Client: What is the target, and how does the starting design sit on it?

Consultant: The target is a macro domain-containing protein from Enterobacterales, and the design is a 63-residue minibinder. The structures and binding effects are all computed rather than measured, so they may be mistaken.

Target: MSSLISYHIGDASIPIHNSTIIIHIVNNCGKWGEGFVISLSKRFPITKDSYLSWFKSGFNMGDVQFLSVDDENRIFVANMLAQNGIKKSVKDSKKYICYDSLENCLSEVSDFALKERLVVQLPMIGSGLGGGDWDTILFIIIKKLSYNKIRCHIFKLS

Starting binder: MSLTPQEIIEQLEKLIENAPEDKREILREIMDAAKHKIFRKDDDKEEKKRVVELLQEIFDELA

Predicted starting complex, target first:
Amino acid sequence: MSSLISYHIGDASIPIHNSTIIIHIVNNCGKWGEGFVISLSKRFPITKDSYLSWFKSGFNMGDVQFLSVDDENRIFVANMLAQNGIKKSVKDSKKYICYDSLENCLSEVSDFALKERLVVQLPMIGSGLGGGDWDTILFIIIKKLSYNKIRCHIFKLS
Amino acid sequence: MSLTPQEIIEQLEKLIENAPEDKREILREIMDAAKHKIFRKDDDKEEKKRVVELLQEIFDELA
């Protein structure tokens, strides 16, 4: 059996299939200004608006906000709260990703994707601004999604 | 949860041989990814401990 993970060059905010959930990590600071979220909110403005409302109403690390962004094509977005803080400068080497929270988020994504019969689409989450180790993040993705036979499309910009 | 990373991997390899056929391929992929992370030469980091912990979860599920 081939891997349930496919890699692509491109913008993860562009759905490549119908019946897809686009997942990505958000911080707990109410900030939506750098990285993948810029492309995501240009395409689906409700993602930013819903995140900011969610922040104002209160949320907890490990929570997931699921959004329908295109009813006709069955496109969803998951704002996964798995980053505690934000990077202050390019020299900041602190790790802001919380692996426990990411695991909880991906468990919820797995349940949602199975119930709604979705494939998952995502950028290289957590390793850039979040300061995480991609090999570890990929292992968590495999354990939480691929182990449950959920197909994932991972996008790199270059 | 007293097993070393190597002991967990050895036990999982045995369990994979007896696992349901529909799980064997993904379990082999998981083992390959885990070995890649655990046995790389780098500083002892939270990431290795995380991978071991998730492997322990799989072992507990299959055992």

The binder's second helix lies along target Phe139, Ile142 and Tyr147, and its third covers target Tyr99, Phe139, Ile140 and Lys143. Salt bridges surround this patch. Each mutant is compared with the parent sequence, meaning the best design so far.

Client: I'm thinking about Glu47→Trp for the binder. Worth it?

Consultant: Probably not; binding is predicted to fall sharply. Glu47 hydrogen-bonds to target Tyr99 and rests against Thr136. With tryptophan, no reliable binding arrangement emerges, perhaps because the bulky ring cannot replace that polar contact.

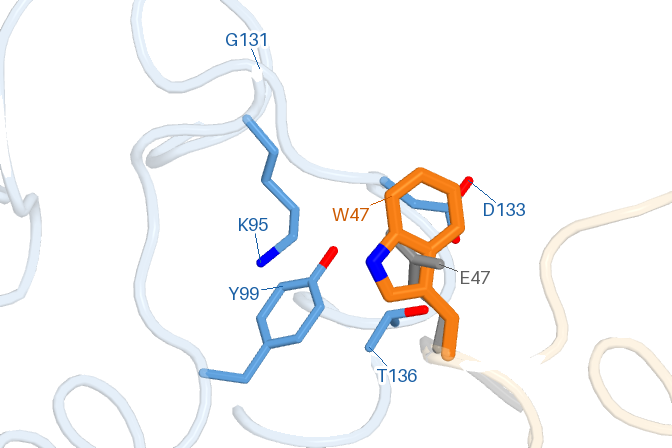
Glu47→Trp near target Lys95, Tyr99 and Thr136, with the old side chain gray, the new one orange and target residues blue. In every panel, a dashed line is a polar contact in that particular model; the text goes by what most predictions agree on, which may be fewer bonds.

Client: Would Glu47→Pro be considered affinity-maturing?

Consultant: No, it is predicted to erode affinity badly, and the binder's placement becomes uncertain. Proline also forfeits the side-chain bond to target Tyr99 and may distort the third helix.

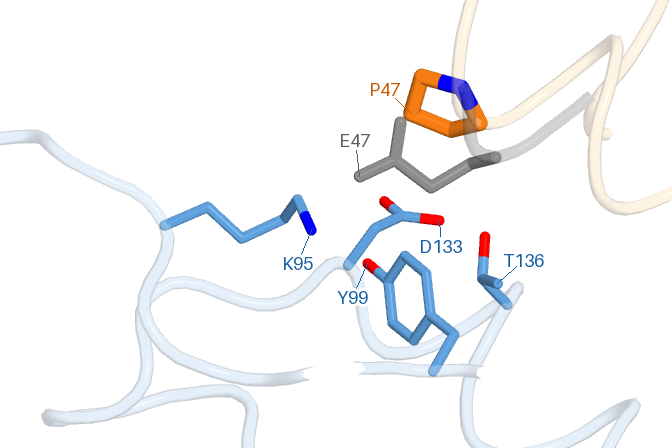
Glu47→Pro near target Tyr99 and Thr136.

Client: Choose one label for Ala34→Glu: beneficial, detrimental or neutral.

Consultant: Strongly detrimental, by prediction. Ala34, on the second helix, sits against target Phe139, while the mutant finds no convincing fit. A larger, charged group probably suits that nonpolar spot poorly.

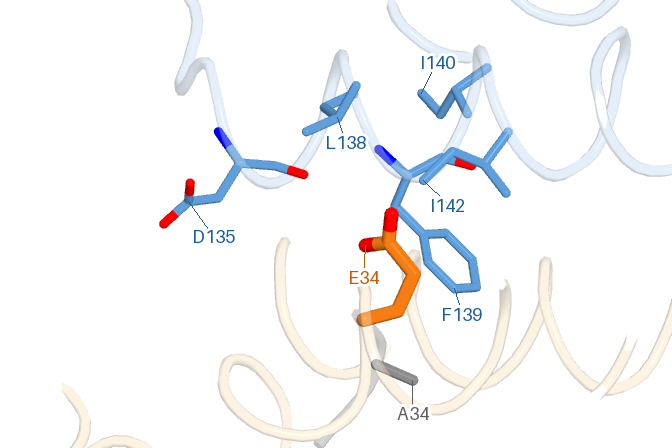
Ala34→Glu, laid onto the earlier design's pose, near target Leu138, Phe139 and Ile142.

Client: Is binding diminished with Arg50→Asn and Leu54→Phe?

Consultant: Yes, it is predicted to weaken. In the parent sequence, Arg50 touches target Tyr99 and pairs with Asp100 and Glu103, while Leu54 nestles among Glu103, Phe139, Ile140 and Lys143. The mutant cannot be placed reliably, and either mutation could be responsible.

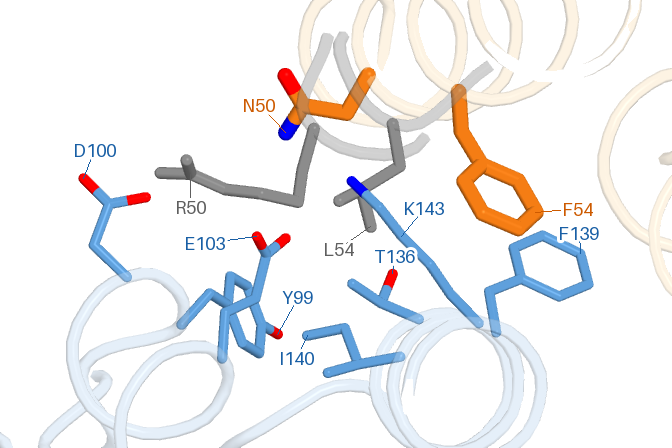
Arg50→Asn and Leu54→Phe near target Tyr99, Glu103, Phe139 and Ile140.

Client: How does Arg50→Ile alter recognition of the target?

Consultant: Predicted recognition improves greatly. Isoleucine gives up the salt bridges but keeps target Tyr99 and reaches Ile140. Covering that hydrophobic surface seems more valuable than pairing charges. Binder Ala33 also meets target Phe139. This becomes the parent sequence.

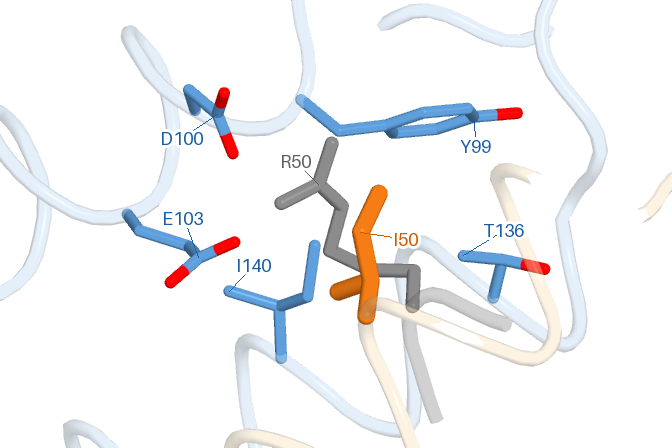
Arg50→Ile near target Tyr99, Glu103 and Ile140.

Client: Are Ile30→Leu and Ala33→Ile worth making together?

Consultant: Probably, yes; a gain in binding is predicted. On the second helix, Leu30 keeps target Phe139 and Ile142, trading Tyr147 for Lys143. Ile33 extends beyond Phe139 to Asp135 and Leu138. Fuller nonpolar coverage may explain the gain, though the credit cannot be divided. Both carry forward.

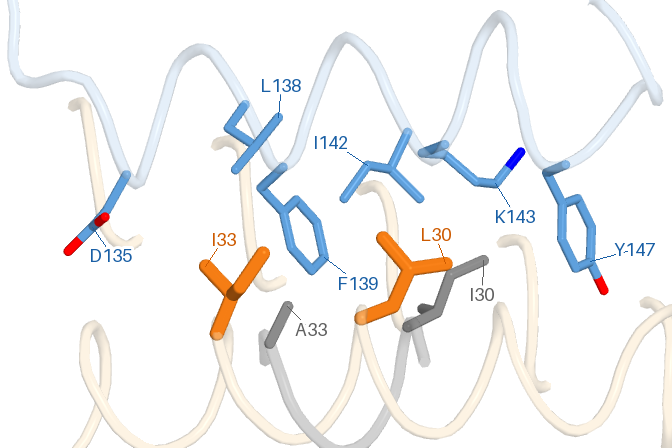
Ile30→Leu and Ala33→Ile near target Leu138, Phe139 and Ile142.

Client: Would Leu30→Arg with Leu54→Met mature affinity?

Consultant: No, predicted affinity drops steeply, with no dependable pose. Both leucines lie against target Phe139 in the parent sequence. Burying arginine's charge there could be costly, but methionine may contribute too.

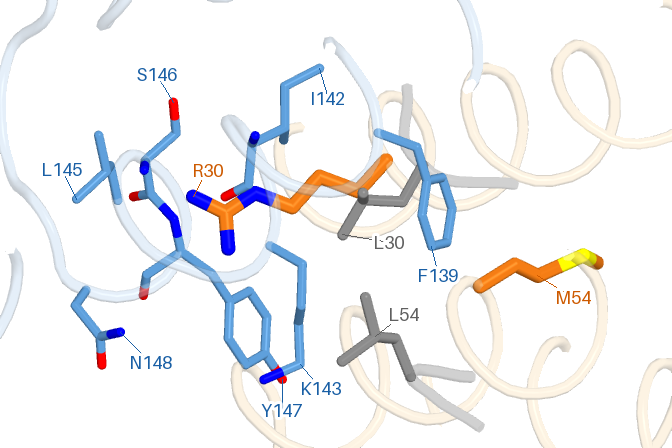
Leu30→Arg and Leu54→Met, laid onto the earlier design's pose, near target Phe139, Ile142 and Lys143.

Client: Which label fits Glu53→Lys?

Consultant: Neutral, as modelled. Glu53, on the third helix, lies near the like charges of target Asp100 and Glu103. Lysine pairs with Glu103, but binder Glu57 loses its bridge to target Lys143, possibly cancelling the benefit. The parent sequence stays.

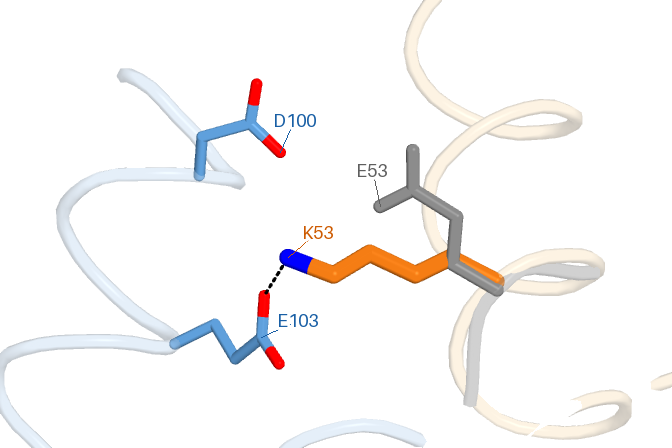
Glu53→Lys near target Asp100 and Glu103.

Client: Do Ile33→Tyr, Lys41→Arg and Leu54→Phe diminish binding?

Consultant: Yes, severely, in the prediction. Tyr33 hydrogen-bonds to the target backbone at Asp135 and Thr136 but loses Leu138. Phe54 keeps leucine's partners and adds target Lys144, while loop position 41 makes no lasting contact either way. Binder Ala34 leaves target Phe139, so the rings may be disturbing the fit.

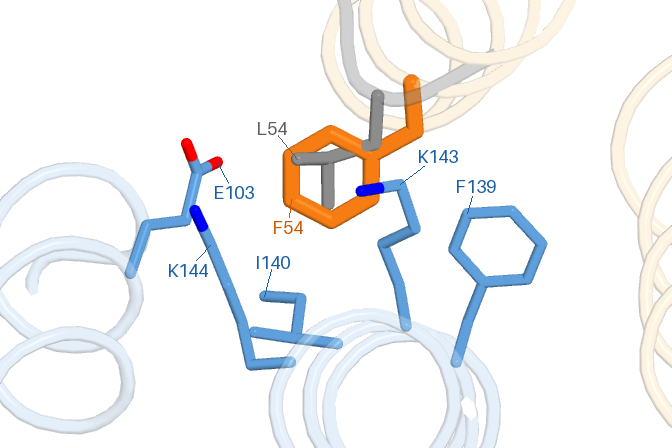
Leu54→Phe near target Phe139, Ile140 and Lys144.

Client: What do Asp22→Glu and Glu29→Gln do to recognition?

Consultant: It is predicted to be essentially unchanged. Glu22 only grazes target Lys149, where aspartate makes a salt bridge and a backbone hydrogen bond. Gln29 abandons target Met1 and Ser2 and just brushes Ile142. These peripheral contacts appear dispensable. Neither mutation is kept here.

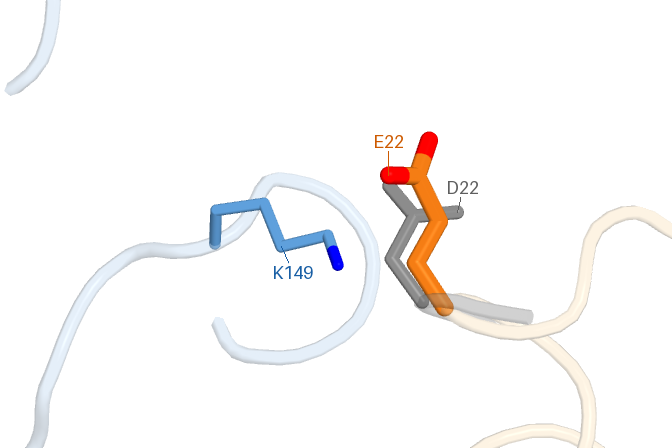
Asp22→Glu near target Lys149.

Client: Is Asp22→Glu worth it alone?

Consultant: Not for binding; no real change is expected. Glutamate retains the salt bridge to target Lys149 without the backbone bond, so either acid seems adequate.

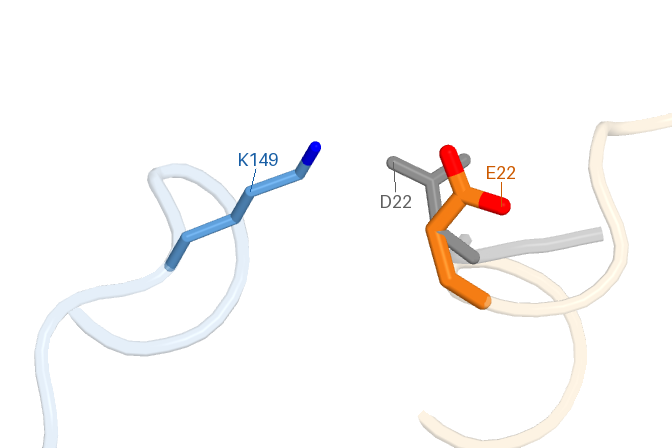
Asp22→Glu beside target Lys149.

Client: Would Glu29→Gln, Lys37→Val and Glu46→Ala count as affinity-maturing?

Consultant: Yes, together they raise predicted affinity. Gln29 has no persistent target contact. Val37 exchanges a salt bridge with target Asp133 for packing against Asp135, which binder His36 now hydrogen-bonds. Ala46 stays against target Tyr99, and binder Glu47 takes over the pairing with Lys95. Shorter side chains may let this edge settle, but no mutation is isolated. All three enter the parent sequence.

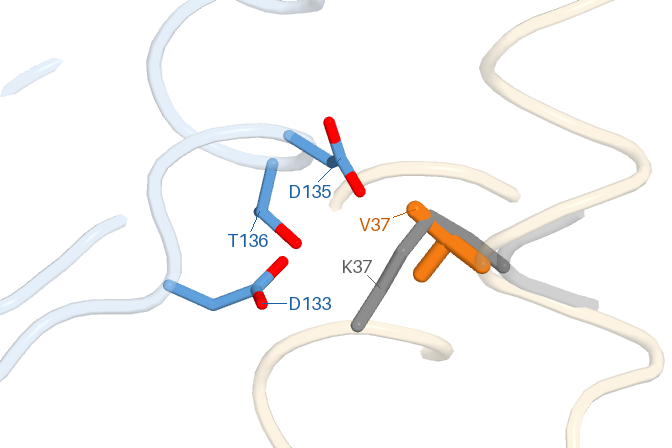
Lys37→Val near target Asp133, Asp135 and Thr136.

Client: And the label for Ala46→Ser with Glu57→Arg?

Consultant: Detrimental, by prediction. Ser46 swaps packing against target Tyr99 for a hydrogen bond to Lys95, and Arg57 turns a repulsion with target Glu103 into a salt bridge. However, binder Ile50 loses target Glu103 and Ile140, which may outweigh those polar gains.

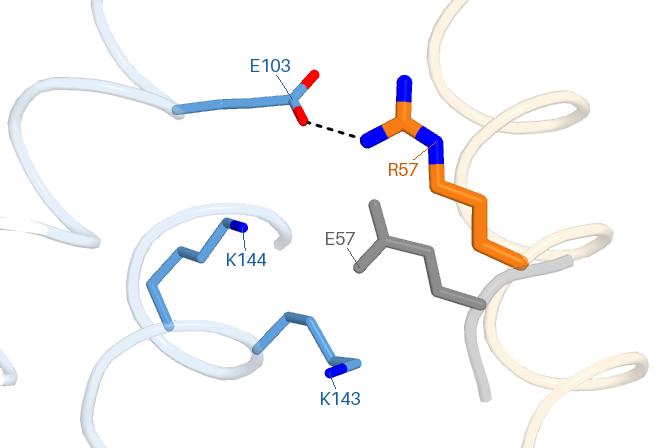
Glu57→Arg near target Glu103, Lys143 and Lys144.

Client: Is binding diminished by Ser2→Lys, Lys23→Glu and Ile26→Val?

Consultant: No, it is predicted to stay about level. Binder position 2 has no regular partner either way. Glu23 only skims target Tyr147, which lysine leans on, while Val26 keeps Tyr147 and adds Ser146. This end seems tolerant, and the parent sequence stays.

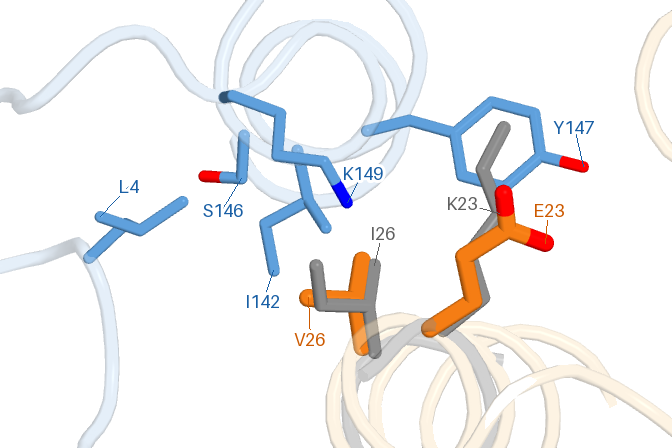
Lys23→Glu and Ile26→Val near target Ser146, Tyr147 and Lys149.

Client: How does Ile50→Asn affect recognition?

Consultant: Predicted recognition worsens greatly. Asparagine still touches target Tyr99 but loses Glu103 and Ile140. Since arginine also fares far worse than isoleucine, this position appears to need a hydrophobic side chain reaching Ile140.

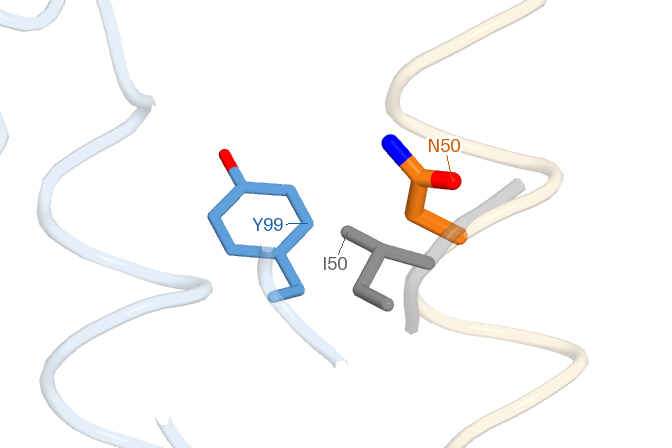
Ile50→Asn near target Tyr99, with the old binder laid onto the new pose.

Client: Is Ile26→Met with Leu30→Tyr worth trying?

Consultant: Probably not; a large loss of binding is predicted. Met26 keeps target Tyr147, and Tyr30 keeps Phe139 and Ile142 but loses Lys143. Binder Lys23 and Leu27 come away from Tyr147, and Asp22 loses its salt bridge to target Lys149. Added bulk may lift the second helix, though either mutation could be involved.

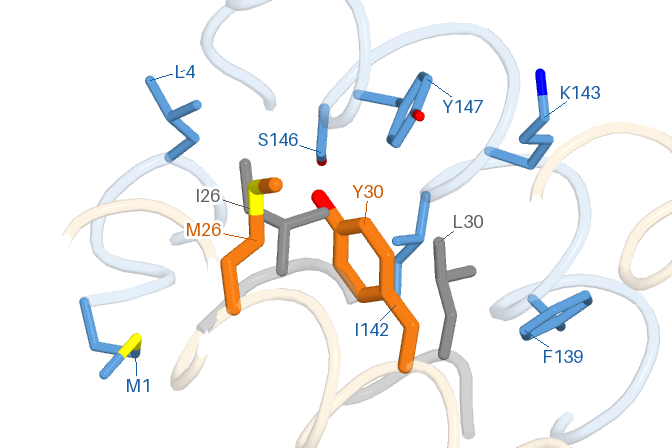
Ile26→Met and Leu30→Tyr near target Phe139, Ile142 and Tyr147.

Client: Would Leu3→Met with Ile26→Val mature affinity?

Consultant: No, computed affinity stays flat. Binder position 3, in a loop, makes no steady contact before or after. Val26 again adds target Ser146 to Tyr147, without evident benefit, so neither is adopted.

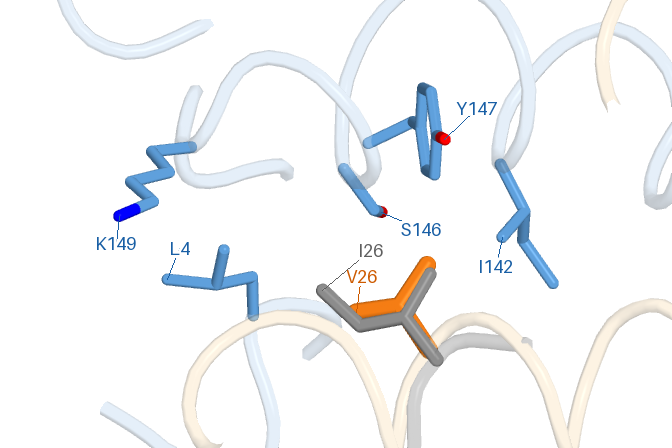
Ile26→Val near target Ser146 and Tyr147.

Client: Which label goes to Leu54→Asp with Leu62→Trp?

Consultant: Detrimental, as predicted. Asp54 still touches target Phe139 and Lys143 but loses Ile140 and puts a negative charge near Glu103. Trp62 hydrogen-bonds to target Tyr147, which leucine hardly reaches. Lost hydrophobic packing is a plausible cause, though the mutations are not separated.

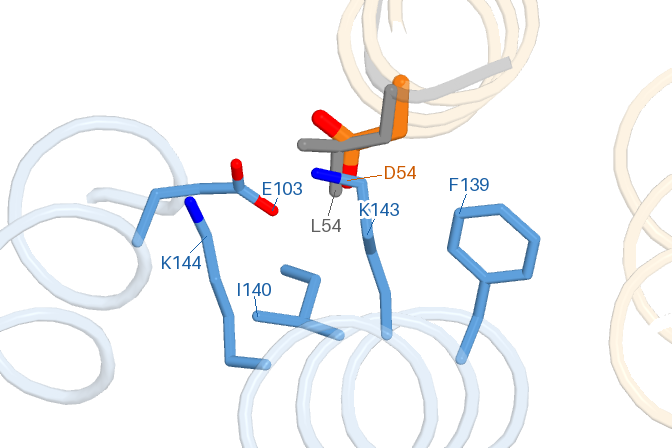
Leu54→Asp near target Glu103, Phe139 and Ile140.

Client: Which design is best overall?

Consultant: The one carrying Glu29→Gln, Ile30→Leu, Ala33→Ile, Lys37→Val, Glu46→Ala and Arg50→Ile. It is predicted to bind far better than the start, with a confidently modelled interface.

Final binder: MSLTPQEIIEQLEKLIENAPEDKREILRQLMDIAKHVIFRKDDDKAEKKIVVELLQEIFDELA

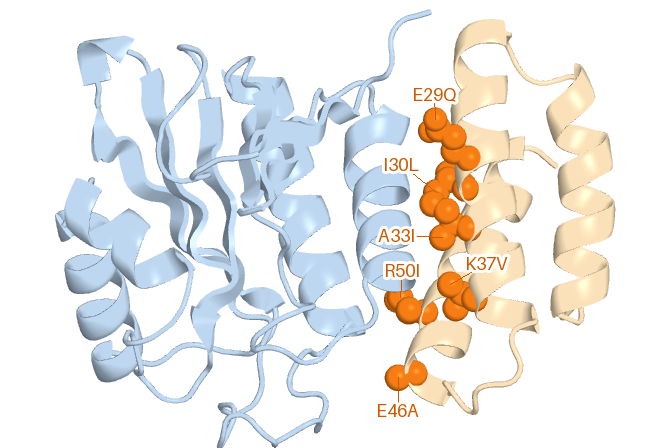
The final complex, with the target pale blue, the binder pale orange and side chains that differ from the start as orange spheres.

Client: So what does this target want from a binder?

Consultant: The predictions favor aliphatic side chains over its hydrophobic patch. The clearest case is binder Ile50 against target Tyr99 and Ile140. Binder Leu30, Ile33, a small Ala34 and Leu54 surround target Phe139. At the edge, they favor keeping binder Glu47 for target Tyr99 and Lys95, and accept the short Val37 and Ala46. Binder positions 22, 23, 26 and 53 tolerate some change.

They argue against charge at binder position 34, arginine or asparagine at 50, and tryptophan or proline at 47. Aromatic rings at 30, 33 or 54 and charges at 30 or 54 also look unfavorable, though these appear only in combined mutants. Extra salt bridges or hydrogen bonds are not predicted to help when they cost central packing.